# Stepwise edits to a nanobody directed at 50S ribosomal protein L7ae

The surface of 50S ribosomal protein L7ae covered by the nanobody was largely helical, with hydrophobic side chains lying among polar and positively charged ones. All structures were predicted, and every judgement of binding was computed from them rather than measured.

Target sequence: MSSSGNSSPSKNSFLPPKSRRRMRMTNKALSNLGMAMRAGKVITGDETVLKAVRQGKARLVLVAADASDNTKKKYRDKCSSYGVPLAEAFTRDSLGQALGKEERVIVAITDSGFANMIRGQLSQNTEVEYID

Starting nanobody sequence: QVQLQESGGGLVQAGGSLRLSCAASGSTFTLYYMGWYRQAPGKLRELVAAITSSGTTAYADSVKGRFTISRDNAKNTVYLQMNSLKAEDTAVYYCNANRFRGGRFYEYWGQGTQVTVSS

Backbone model:
Amino acid sequence: MSSSGNSSPSKNSFLPPKSRRRMRMTNKALSNLGMAMRAGKVITGDETVLKAVRQGKARLVLVAADASDNTKKKYRDKCSSYGVPLAEAFTRDSLGQALGKEERVIVAITDSGFANMIRGQLSQNTEVEYID
Amino acid sequence: QVQLQESGGGLVQAGGSLRLSCAASGSTFTLYYMGWYRQAPGKLRELVAAITSSGTTAYADSVKGRFTISRDNAKNTVYLQMNSLKAEDTAVYYCNANRFRGGRFYEYWGQGTQVTVSS
């Protein structure tokens, strides 16, 4: 898995002990989601996110992993239809906390730079289902 | 060989200023998301400032209004201007570059530069 030889996660990263490593990887993506929110590049709410997906404004959609199967399927289908990347990640509570808000089931990142960075961090996490 | 090298850290009195630089070599980082992280003893590393390839910036609440991230693509360098420094800003500061393209995640870290703010 160190295929490139240029950037080995275990060699070039400041990873905590094993159990904290999962939290730290998830924490980086959540921290950057919070940064995107501070930059005005995050929207949330079912109808608002769906509108942004239809309008081509959403660059990445996050659905809480503890959302219902019906909710996850709804967003998978919609995002796939419009070619919007989607990740099923985190919990409703942790998504809300990252945004400085109550629980959130669904968020969209509207900036390609933040979206690509968050996608990349999530793609390194085996607990995340990434759908492009 | 791709490398990020931080510089500009040091000891400074509270209320003072420092400018950190992160020079990239071995690759052009114009299309990269760049960030400054910091880690104080006994604490988790935290992201304090970020700048996208298109120039969009964002800051942690603890540094907003005091820190400014900028990039100079011609010099392949990212800066962190730190004003009104406080004791709680004491940490090792790390430069980070990442890009997600073609299904691949590219990430590089600098070795870090120490910033110590004395009261």

Residues were numbered sequentially along each chain, without an antibody numbering scheme. In the starting model, all three complementarity-determining regions (CDRs) met the target. The framework also took part, with binder Leu47 against target Asn32 and Met35, and binder Asp61 paired with target Arg38.

## Step 1: p.Glu107Met

Binder Glu107, in CDR3, formed a salt bridge with target Lys28 and was changed to methionine. The variant's predicted engagement with the target faded sharply, and the starting design was kept.

The edited nanobody could not be placed reliably on the target. Methionine is flexible but uncharged, so loss of the attraction to the lysine was the likely cause.

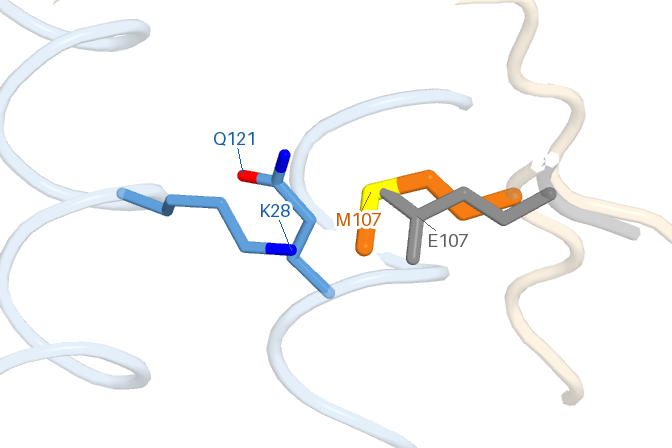
Close-up of p.Glu107Met, with the old side chain in gray, the new one in orange, and target Lys28 and Gln121 in blue. In every panel, a dashed line is a polar contact in that particular model; only those that persist from model to model count as bonds in the text.

## Step 2: p.Asn98Glu

Binder Asn98, in CDR3, only grazed target Met117. With glutamate in its place, the modelled hold on the target tightened, and the variant became the best design so far.

Glu98 formed a salt bridge with target Lys28, lay against Met117 and hydrogen-bonded to Gln121. The pose shifted, and the backbone of binder Phe100 gained a hydrogen bond to target Asn116. The added length and negative charge probably let this position use polar partners that asparagine had missed.

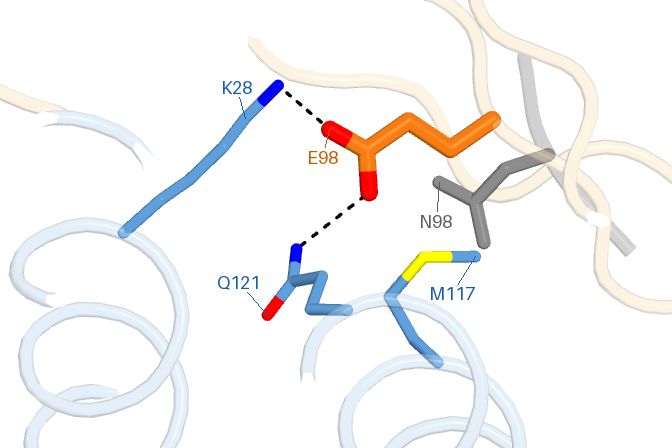
The p.Asn98Glu edit with target Lys28, Met117 and Gln121.

## Step 3: p.Ala58Tyr

Binder Ala58, in CDR2, rested against target Met35 and Phe114. When tyrosine was introduced, the computed verdict for binding was severe impairment, and alanine was retained.

No dependable arrangement of the complex emerged. The methyl group of alanine presumably fitted a tight hydrophobic space that could not accept a phenol ring.

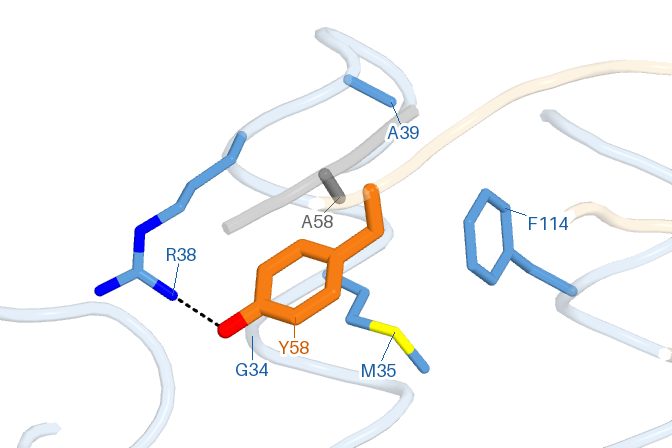
The p.Ala58Tyr edit with target Gly34, Met35, Arg38, Ala39 and Phe114.

## Step 4: p.Leu31Lys

Binder Leu31, in CDR1, had no consistent target partner and was replaced by lysine. Predicted engagement remained about level with that of the best design so far, and the edit was not adopted.

Lys31 likewise found no lasting contact, although binder Asp61 gained packing against target Arg38. A position outside the interface could plausibly accept either a hydrophobic or a charged side chain.

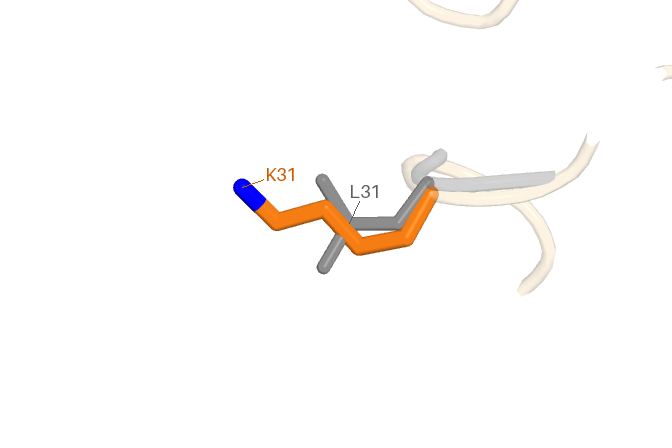
The p.Leu31Lys edit, with no target residue near enough to be drawn.

## Step 5: p.Glu107Ser

Binder Glu107, still paired with target Lys28 in the design carrying Glu98, was changed to serine. The predicted hold loosened greatly, and glutamate stayed.

The position of the nanobody on the target became uncertain. A small polar residue had now fared as poorly as methionine, which pointed to the missing charge. Binder Glu98 apparently could not compensate, despite having reached the same lysine.

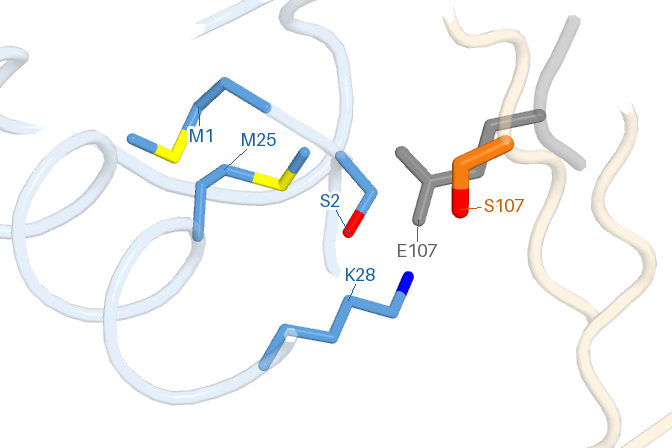
The p.Glu107Ser edit with target Met1, Ser2, Met25 and Lys28.

## Step 6: p.Tyr59Arg

Binder Tyr59, in CDR2, made only glancing contact with target Met35 and Arg38. On introduction of arginine, the predicted verdict was essentially no change, and tyrosine was kept.

Arg59 brushed the same residues, while the pose shifted and binder Asp61 settled against target Arg38. The side chain at position 59 was probably too peripheral for its charge to matter.

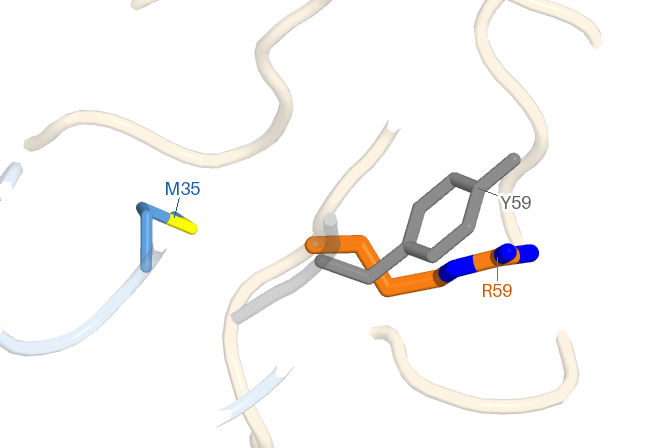
The p.Tyr59Arg edit with target Met35.

## Step 7: p.Glu107Asp

Binder Glu107, the salt-bridge partner of target Lys28, was shortened to aspartate. The variant's computed engagement stayed roughly steady, and the best design so far was unaltered.

Asp107 preserved the salt bridge in a shifted pose, and binder Asp61 again gained packing with target Arg38. Set beside methionine and serine, this result suggested that negative charge mattered more here than exact length.

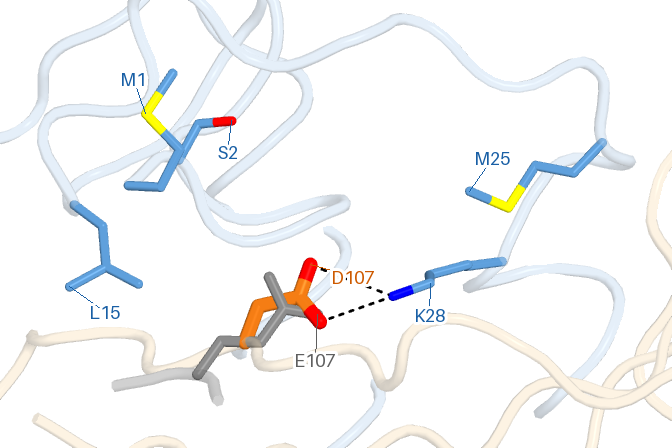
The p.Glu107Asp edit with target Met1, Ser2, Leu15, Met25 and Lys28.

## Step 8: p.Arg104Phe

Binder Arg104, in CDR3, made no sustained contact with the target. With phenylalanine there, the modelled hold loosened, and the edit was discarded.

Phe104 had no regular partner either, and the pose shifted. The contacts did not explain the loss, although an indirect effect on the shape of the loop was possible.

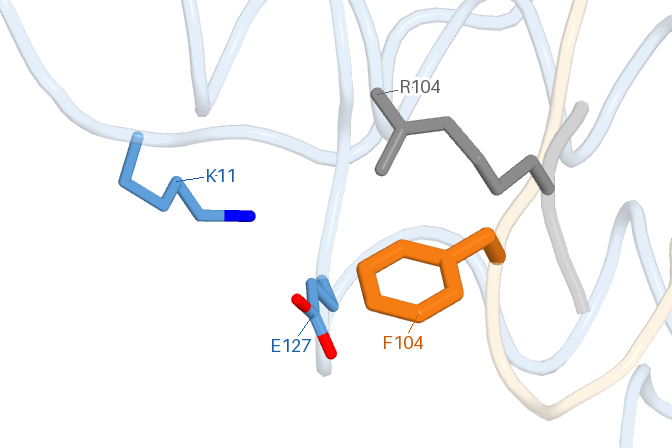
The p.Arg104Phe edit with target Lys11 and Glu127.

## Step 9: p.Glu98Trp

Binder Glu98 contacted target Lys28, Met117 and Gln121. When it was replaced by tryptophan, the predicted verdict was a large impairment, so glutamate was retained.

The modelling gave no trustworthy placement for this variant. An indole ring cannot form the salt bridge to lysine, and its bulk may also have been hard to accommodate.

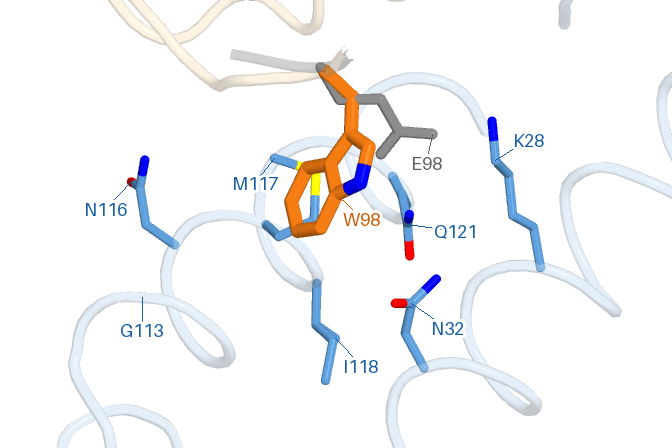
The p.Glu98Trp edit with surrounding target residues, including Lys28, Asn32, Met117 and Gln121.

## Step 10: p.Phe100Tyr

Binder Phe100, in CDR3, lay across target Asn116, Arg119, Gly120 and Ser123, with its backbone hydrogen-bonded to Asn116. After a change to tyrosine, expected engagement was much the same, and phenylalanine was kept.

Tyr100 reproduced these contacts despite a shift in pose. The shared ring seemed to supply the packing, and the hydroxyl added no evident interaction.

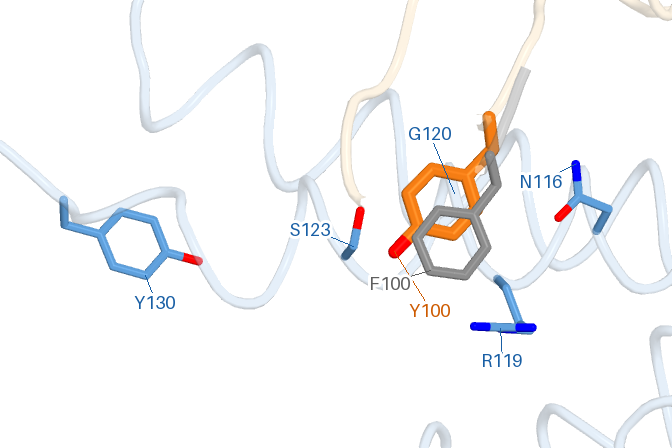
The p.Phe100Tyr edit with target Asn116, Arg119, Gly120, Ser123 and Tyr130.

## Step 11: p.Phe105Tyr

Binder Phe105, also in CDR3, covered target Gly120, Gln121 and Gln124. With tyrosine substituted, the predicted hold tightened, and p.Asn98Glu/p.Phe105Tyr became the best design so far.

Tyr105 kept those neighbours and, in a shifted pose, also reached target Met25. The slightly longer side chain may have helped by spanning the two helical stretches. No new hydrogen bond was seen, so broader packing was the more plausible explanation.

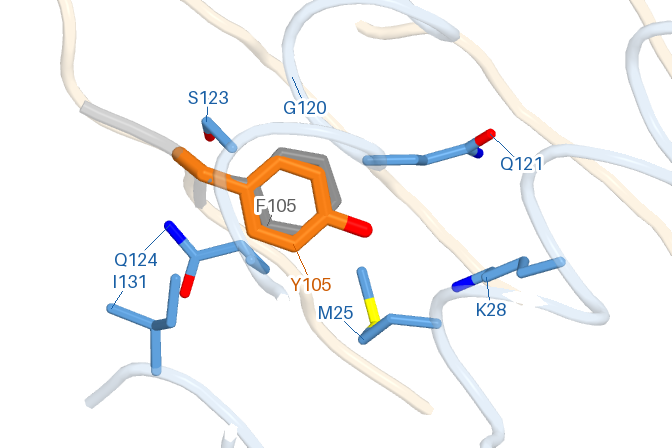
The p.Phe105Tyr edit with nearby target residues, including Met25, Gly120, Gln121 and Gln124.

## Step 12: p.Glu107Asp

Binder Glu107, bridged to target Lys28, was again changed to aspartate, this time in the presence of Tyr105. The computed verdict was no appreciable change, and glutamate remained.

Asp107 maintained the salt bridge, but the pose moved and binder Tyr105 lost contact with target Met25. Either acid therefore seemed adequate. The result also cautioned against attributing the benefit of Tyr105 wholly to the Met25 contact.

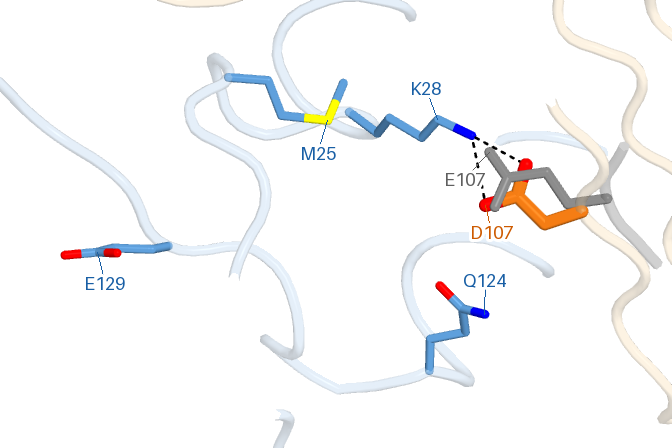
The p.Glu107Asp edit with target Met25, Lys28, Gln124 and Glu129.

## Step 13: p.Tyr33Phe

Binder Tyr33, in CDR1, hydrogen-bonded to target Asn32 and sat against Asn32, Phe114 and Met117. It was changed to phenylalanine. Predicted engagement intensified, and the edit was carried forward alongside Glu98 and Tyr105.

Phe33 gave up the hydrogen bond, kept the packing and added target Gly113. Elsewhere, binder Thr56 gained a hydrogen bond to target Asp111. Removing the hydroxyl probably let the ring fit this mostly nonpolar patch more closely. A hydrogen bond at an interface does not always repay the cost of taking a polar group out of water.

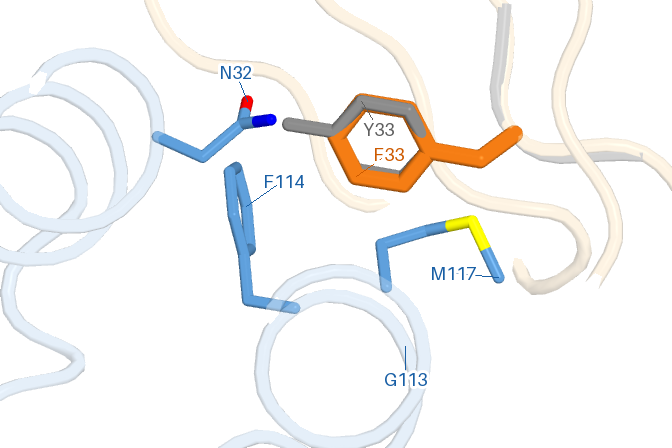
The p.Tyr33Phe edit with target Asn32, Gly113, Phe114 and Met117.

## Step 14: p.Ser53Asp

Binder Ser53, in CDR2, lacked any persistent target contact. With aspartate there, the modelled hold was virtually unchanged, and serine was kept.

Asp53 also remained unpartnered. Added negative charge apparently offered little where it had no basic target residue to pair with.

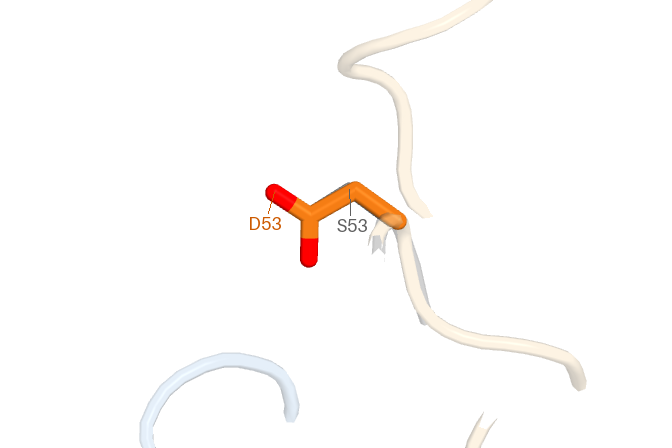
The p.Ser53Asp edit, with no target residue close enough to be shown.

## Step 15: p.Phe100Thr

Binder Phe100, which spanned target Asn116, Arg119, Gly120 and Ser123, was replaced by threonine. The predicted verdict for binding was impairment, and the edit was dropped.

In a shifted pose, Thr100 hydrogen-bonded to the backbone of target Asn116 and touched Gly120, but the remaining packing was lost. Since tyrosine had been tolerated, the likely need was for a broad ring lying over the helix, where glycine left room for a close approach.

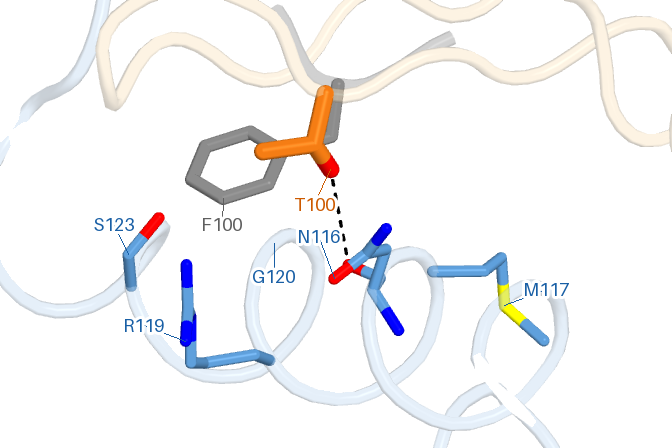
The p.Phe100Thr edit with target Asn116, Met117, Arg119, Gly120 and Ser123.

## Step 16: p.Glu98Tyr

Binder Glu98 lay against target Lys28 and Met117, forming a salt bridge with the lysine and a hydrogen bond with Gln121. It was changed to tyrosine. Computed engagement fell steeply, and the best design so far stood.

Tyr98 contacted target Met117 and Gln121 and hydrogen-bonded to the Gln121 backbone, but the salt bridge was gone. As the pose shifted, binder Tyr37 lost its packing with target Lys28, binder Asn96 lost its hydrogen bond to that lysine, and binder Phe33 parted from target Asn32. As with tryptophan, a bulky neutral residue probably disrupted the network around Lys28.

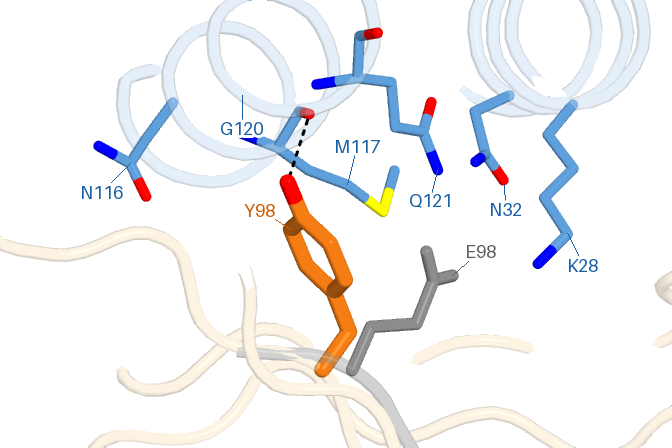
The p.Glu98Tyr edit with target Lys28, Asn32, Asn116, Met117, Gly120 and Gln121.

## Step 17: p.Arg99Pro

Binder Arg99, in CDR3, only skimmed target Met117. With proline in its place, the predicted hold loosened drastically, and arginine was retained.

No well-defined complex was obtained. So slight a contact was unlikely to account for the loss. Proline restricts the backbone and removes its amide hydrogen, which may have displaced the flanking binder residues Glu98 and Phe100.

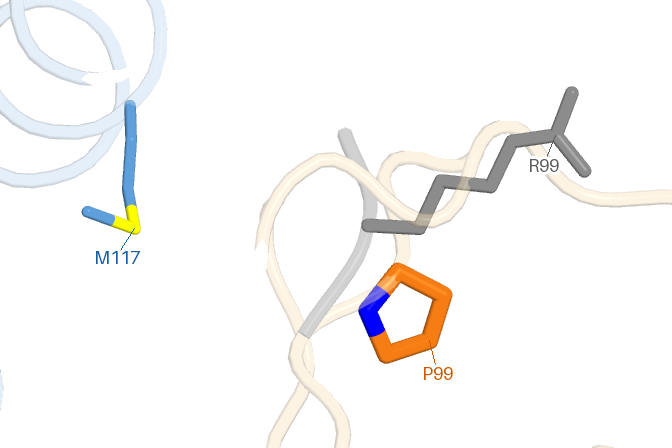
The p.Arg99Pro edit with target Met117.

## Step 18: p.Thr28Ser

Binder Thr28, in CDR1, had no stable contact with the target. When serine was introduced, the computed verdict was little or no change, and threonine stayed.

Ser28 of the binder was similarly uninvolved. Removing a methyl group away from the interface presumably disturbed little.

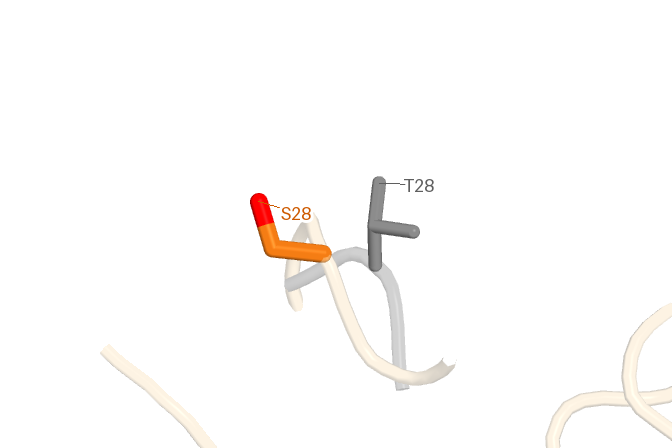
The p.Thr28Ser edit, with no target residue within drawing distance.

## The design carrying p.Tyr33Phe/p.Asn98Glu/p.Phe105Tyr

The best design overall was the one reached at step 13. It was predicted to bind far better than the starting nanobody, and its interface was modelled with confidence.

Final nanobody sequence: QVQLQESGGGLVQAGGSLRLSCAASGSTFTLYFMGWYRQAPGKLRELVAAITSSGTTAYADSVKGRFTISRDNAKNTVYLQMNSLKAEDTAVYYCNAERFRGGRYYEYWGQGTQVTVSS

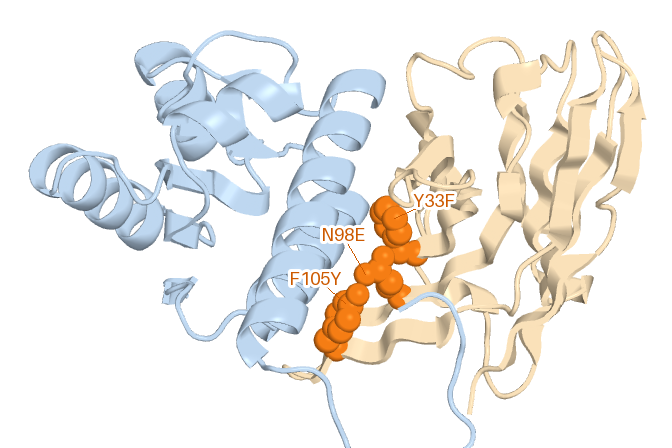
The whole final complex, with the target in pale blue, the binder in pale orange and the side chains that differ from the start as orange spheres.

## What the predictions favored

The predictions favored acidic side chains around target Lys28. Binder position 98 did best as glutamate, which also reached target Met117 and Gln121. Position 107 accepted glutamate or aspartate, and in the final model Glu107 paired with target Arg24 as well. Binder Tyr37 and Asn96 completed the surroundings of the lysine, although neither was varied.

Aromatic rings were favored over the neighbouring helical surface: phenylalanine at binder position 33 against target Gly113, Phe114 and Met117, phenylalanine or tyrosine at 100 over target Gly120, and tyrosine at 105 near target Met25 and Gln124. The same hydroxyl was thus unfavorable, neutral or favorable according to its setting. Binder position 58 suited a small residue beside target Met35 and Phe114. Binder Leu47, Thr52, Thr56 and Asp61 also made contacts, but their contributions were untested.

Edits at binder positions 28, 31, 53 and 59 made little predicted difference. The changes to avoid, on this computed evidence, were a neutral residue at 107, a bulky aromatic at 58 or 98, and proline at 99, followed at lesser cost by threonine in place of the ring at 100 and phenylalanine in place of Arg104.